Mutations in a minibinder against an archaeal Toprim domain-containing protein

The binder covered a mostly helical surface of a Toprim domain-containing protein from a Theionarchaea archaeon, where many basic side chains lay beside a nonpolar strip. All structures and effects on binding here were a model's predictions, and none was measured.

Target sequence: MNREKRIETVWQLIQALKNEPDVLILVEGQRDMEALRRLGITHEIKTVGGKRVFDDYSIFEGKNIIILTDFDHAGRVLFNRLRVELEVMGYRPCVYYWTTLRESTRGFIKAIEELDTYVQSMKKEGII

Starting binder: SLEELLARVLQSPDPDAFEQELIEEADDPGDRKVLELLRRARAGESVSAADRLAIVESFYAFPDPTDAWVEYMRENQ

Predicted structure:
Amino acid sequence: MNREKRIETVWQLIQALKNEPDVLILVEGQRDMEALRRLGITHEIKTVGGKRVFDDYSIFEGKNIIILTDFDHAGRVLFNRLRVELEVMGYRPCVYYWTTLRESTRGFIKAIEELDTYVQSMKKEGII
Amino acid sequence: SLEELLARVLQSPDPDAFEQELIEEADDPGDRKVLELLRRARAGESVSAADRLAIVESFYAFPDPTDAWVEYMRENQ
């Protein structure tokens, strides 16, 4: 997939995410949340800061849970640990957005906090 | 056990695919460390329990978790 098709996929994925119902997004930190807000994401976002255990699992009840950790080695390990922890507690987090974002941005960004700047750069180039 | 999970990683149908993914991510210090550990383990060198866990965690972070990995995580939380 060429670079232009990759960024079109990223843009379309962001629009799809905006339209998902009942979403709770998990991110690593405040800068990730801020980047998603700048992209126009209005869903509830919870920062986990590298945690693998939650104090109150009731926050996940009825939610479309979306994990958006970073794409570097530590972020990929954290993604899997969070996914497994939630599955052990009886939840089923959605893996589609993280997986697609990672694949479509491979070689360009390693963190969710970079996503807004990446998208804005592509808008300036006229690709989206 | 961790030893059983590591054996599955080393004996998987395509362990070169996992090594190749680590090579492609070589600008990440964490991936470089796992690559070094994987090569030592594949060569038959002894690796510590912490290093065995690092290899296994990295492998199962890419694909969907297997029942064996989920059970290990449950028992060691």

Each round mutated the best design so far, called the parent. Mutated positions always refer to the binder.

Round 1 introduced K33->R in helix 3, which had no steady target contact, and P63->F, at a loop position that grazed target R83. The variant scored above the starting design and became the parent. Neither new residue held a contact, but binder E21 and E24 gained salt bridges to target R106, and binder D31 a hydrogen bond to target H73. The benefit may have been indirect.

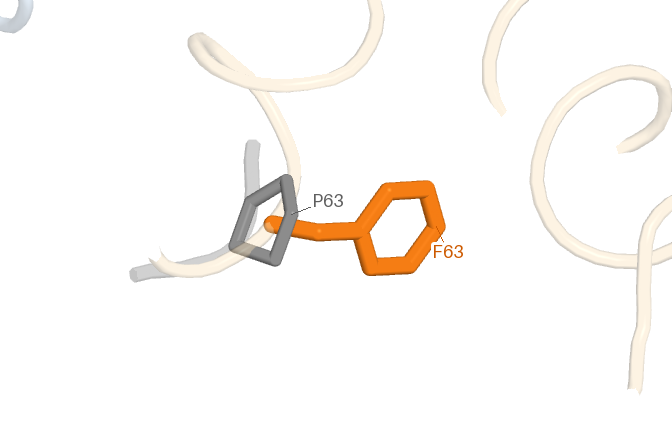
P63->F, with no target residue near enough to draw; close-ups show old side chains gray, new ones orange and target residues blue. Dashes in these pictures mark polar contacts in a single prediction; the text goes by what most predictions agree on, which may be fewer bonds.

Round 2 paired D27->E, at a loop position brushing target K110, with M73->D in helix 5, where methionine lay against target R81 and V84. Predicted affinity was essentially unchanged, and the parent stayed. D73 formed salt bridges with target R52 and R81, perhaps only offsetting the lost nonpolar packing.

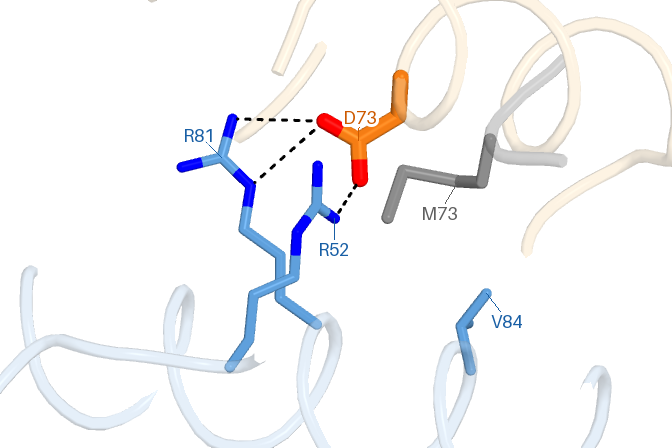
M73->D with target R52, R81 and V84.

Round 3 tried M73->V with Q77->M, whose terminal glutamine had only skimmed target R52 and E85. This design was expected to be a much stronger binder and was carried forward. V73 kept methionine's partners and added target E85, while M77 lay across target E85, V88 and M89. Together they probably buried more of the nonpolar strip.

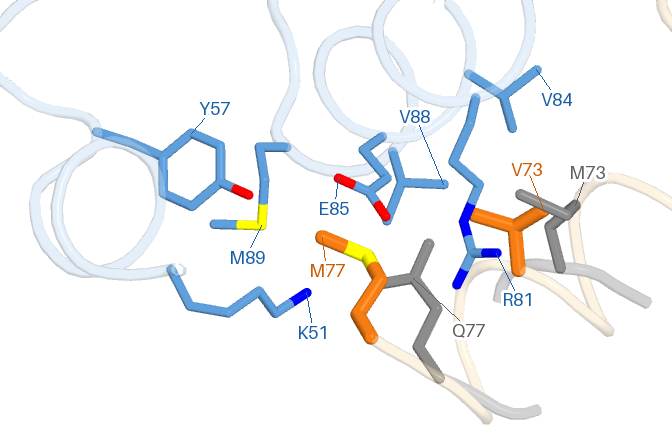
Q77->M and M73->V with target R81, V84, E85, V88 and M89.

Round 4 combined E71->A, away from the target, with M77->Q, replacing the methionine on target E85, V88 and M89. The pair was expected to reduce affinity and was dropped. Q77 only hydrogen-bonded to target E85, apparently a poor exchange for nonpolar contact, although E71->A may have contributed.

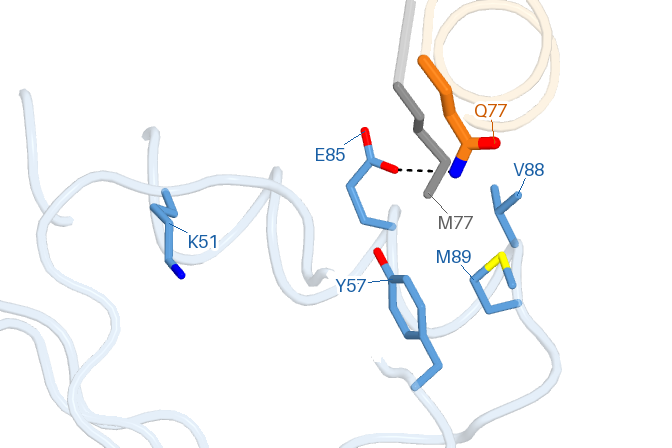
M77->Q with target E85, V88 and M89.

Round 5 brought V47->L in a noncontacting loop, plus E57->D and Y60->F in helix 4. E57 had touched target V77 and paired with R81, and the Y60 backbone had hydrogen-bonded to target N80. Scoring above the parent, this variant replaced it. The same contacts persisted, leaving the gain unexplained.

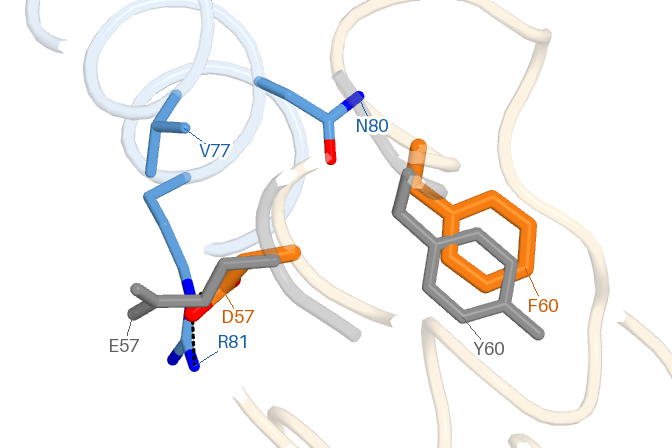
E57->D and Y60->F with target V77, N80 and R81.

Round 6 made R52->Q, D64->G and R74->A. Binder R52 had no steady contact, D64 grazed target R83, and R74 rested on target V88. The variant scored level with the parent, which was retained. A74 still reached target V88, suggesting that arginine's charge was dispensable there, and the binder F60 backbone bond to target N80 disappeared.

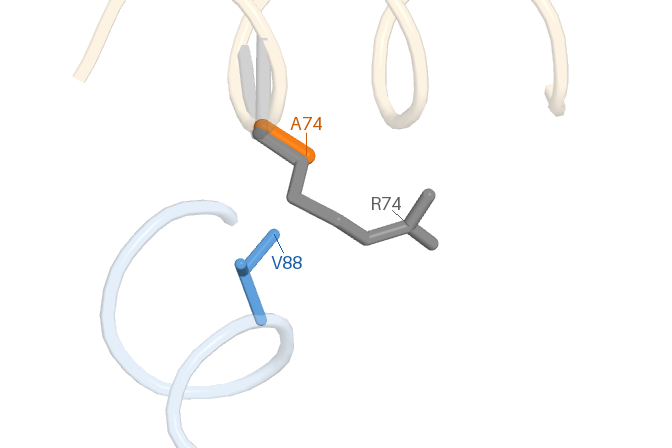
R74->A with target V88.

Round 7 changed two positions without lasting target contacts, L2->V in helix 1 and T66->S in a loop. No appreciable change in affinity was expected, so neither was kept. Both remained off the interface, and the F60 backbone bond again vanished at little apparent cost.

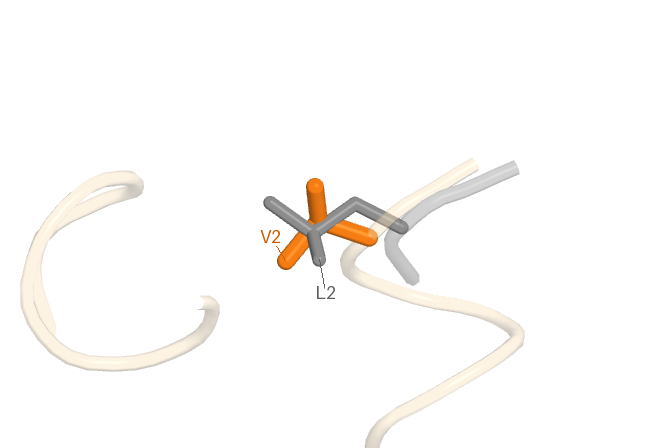
L2->V, with no target residue near enough to draw.

Round 8 introduced E25->L, S58->A and R74->L. In helix 2, E25 had formed salt bridges with target R102, R106 and K110; S58 had brushed target H73 and V77, and R74 had touched V88. A much weaker binder was expected, and it was discarded. The model could not place it reliably. Removing an acid from that basic cluster was a plausible cause, though not tested alone.

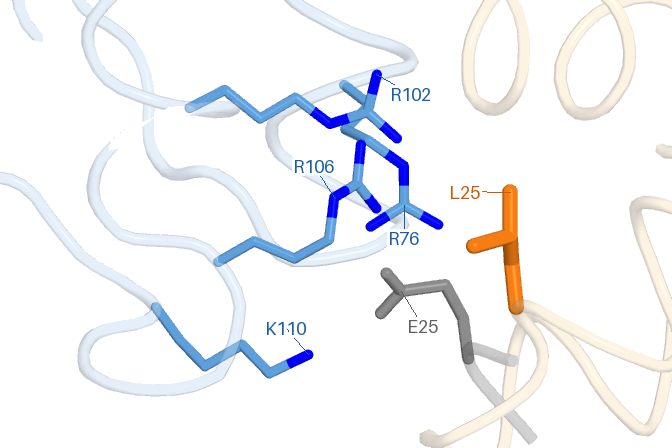
E25->L with target R76, R102, R106 and K110.

Round 9 joined P15->V, which lay off the interface, to R74->A at the contact with target V88. The design scored about the same as the parent and was set aside. Alanine again preserved that contact, consistent with a modest role for the long side chain.

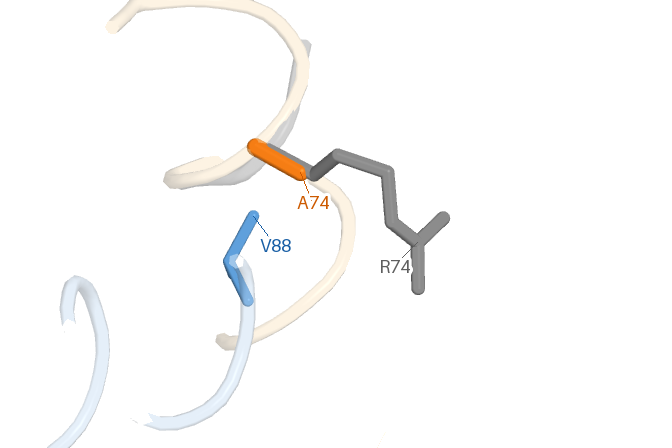
R74->A with target V88.

Round 10 tested D28->E and A61->L. Loop residue D28 had lain against target H73 and hydrogen-bonded to its backbone, despite the like charge of target D72 nearby. A61 had nestled against target R76 and V77. The variant scored far below the parent and was rejected. E28 left H73 for target D72 and K110, and binder E25 lost its bridge to K110. L61 kept alanine's partners, but binder F62 and P65 lost packing, so either longer side chain may have displaced its neighbors.

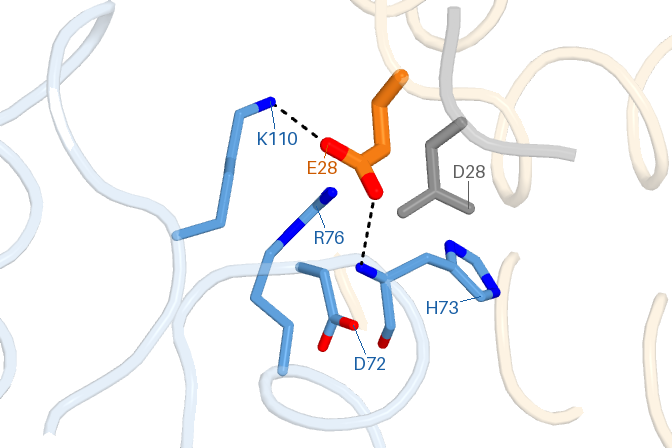
D28->E with target D72, H73, R76 and K110.

Round 11 combined D31->E and F62->D. D31 had engaged target H73 and paired with R76, against which F62 also lay. These mutations were expected to reduce affinity sharply and were not kept. No dependable complex emerged. The site may have needed the shorter acid's reach, the aromatic ring against arginine, or both.

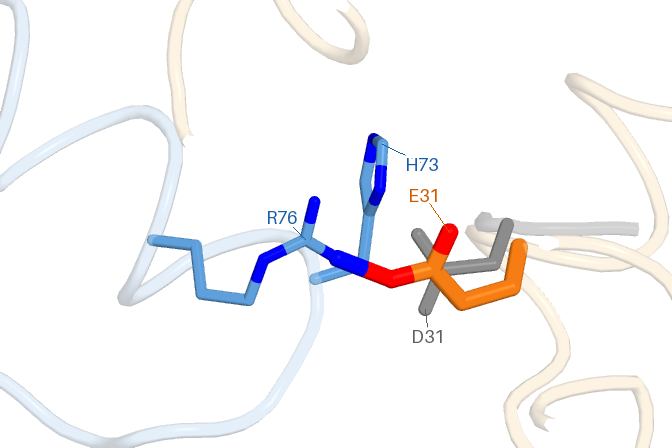
D31->E with target H73 and R76.

Round 12 made A61->W, beside target R76 and V77, and M77->L, on target E85, V88 and M89. The parent stayed, as the variant was expected to be a far weaker binder. W61 moved off target V77 toward N80 and W98, L77 lost V88, and the bridges from binder E21 and E24 to target R106 and from E25 to K110 broke. The bulky ring may have shifted the binder.

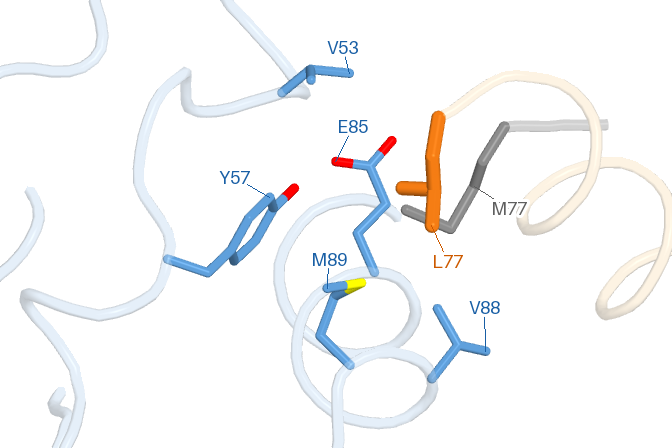
M77->L with target E85, V88 and M89.

Round 13 paired A61->V, at the same site, with V73->A, where valine had covered target V84 and E85. It scored far below the parent and went no further. V61 also exchanged target V77 for N80 and W98, A73 scarcely reached V84, and binder V70 lost V84. Crowding at one position and underfilling at the other could both have mattered.

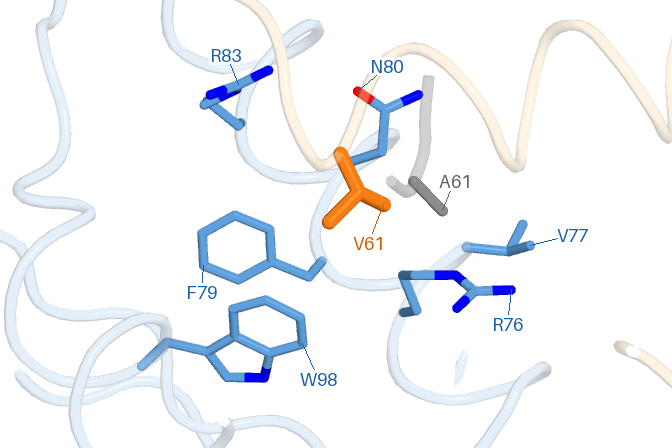
A61->V with target R76, V77, N80 and W98.

Round 14 introduced E21->D, at a salt bridge to target R106, and D64->Q, at a glancing contact with target R83. A large drop in affinity was expected, and both were abandoned. D21 kept the bridge and Q64 held no contact, while binder D57, F60 and W69 lost contacts with target V77, N80 and R81, respectively. Why such mild changes spread so far was unclear.

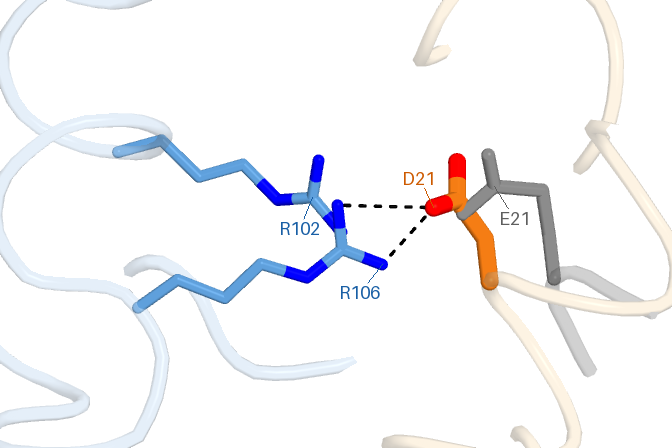
E21->D with target R102 and R106.

Round 15 tried D57->Y, F60->N and W69->K. D57 had engaged target V77 and R81, the F60 backbone had bonded to N80, and W69 had bonded to N80 while lying against R81. The design scored well below the parent, which remained. Its placement was uncertain, possibly because target R81 lost an acidic partner and faced a lysine instead of a ring.

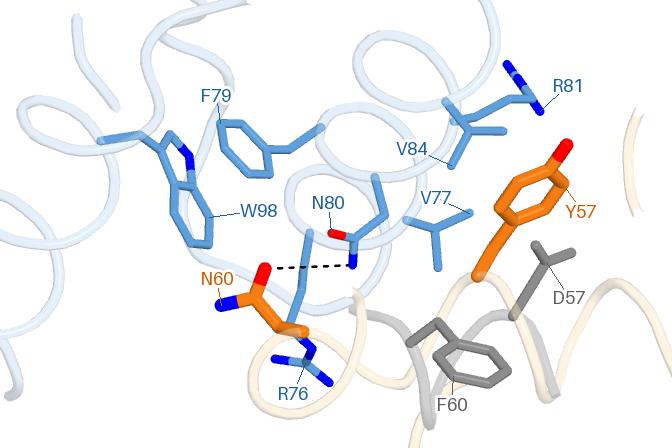
D57->Y and F60->N with target V77, N80 and R81.

Round 16 combined A61->W, against target R76 and V77, with V70->L, against target V84. Expected to be a much weaker binder, it was not adopted. The model found no convincing arrangement, perhaps because larger side chains overfilled close contacts.

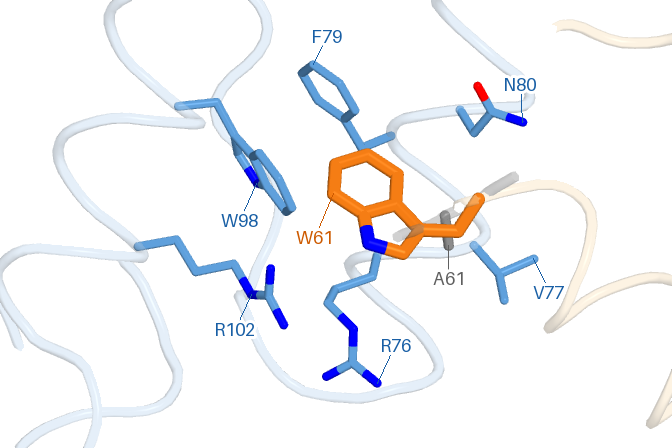
A61->W with target R76, V77, N80 and W98.

The best design came from round 5 and carried K33->R, V47->L, E57->D, Y60->F, P63->F, M73->V and Q77->M. It scored far above the start, with a confidently predicted interface.

Final binder: SLEELLARVLQSPDPDAFEQELIEEADDPGDRRVLELLRRARAGESLSAADRLAIVDSFFAFFDPTDAWVEYVRENM

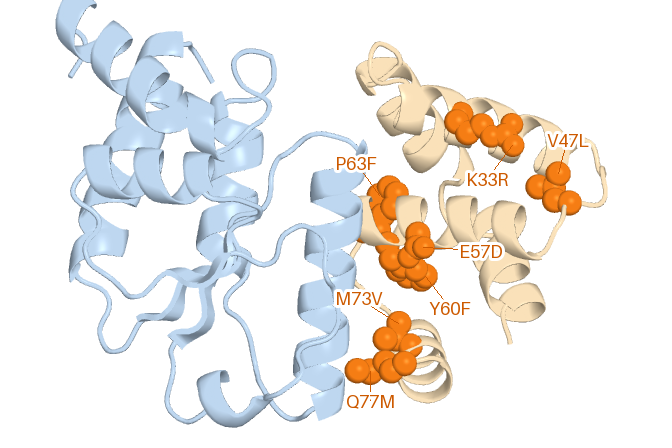
The whole final complex, with the target pale blue, the binder pale orange and side chains differing from the start as orange spheres.

The predictions favored acids facing the target's basic residues: binder E21, E24 and E25 at the cluster around R106, D28 and D31 around H73 and R76, and D57 at R81. They also favored aromatic binder F62 and W69 against target R76 and R81, and nonpolar P65, V70, V73 and M77 along the strip from target V84 to M89. Binder position 74 tolerated alanine.

Every design that enlarged binder A61 scored far lower, making a small residue the safer choice there. The predictions also argued against removing the acids at binder positions 25 and 57, lengthening those at 28 and 31, charging the aromatic positions, shrinking V73 or replacing M77. Because mutations always came in groups, each preference remained an inference.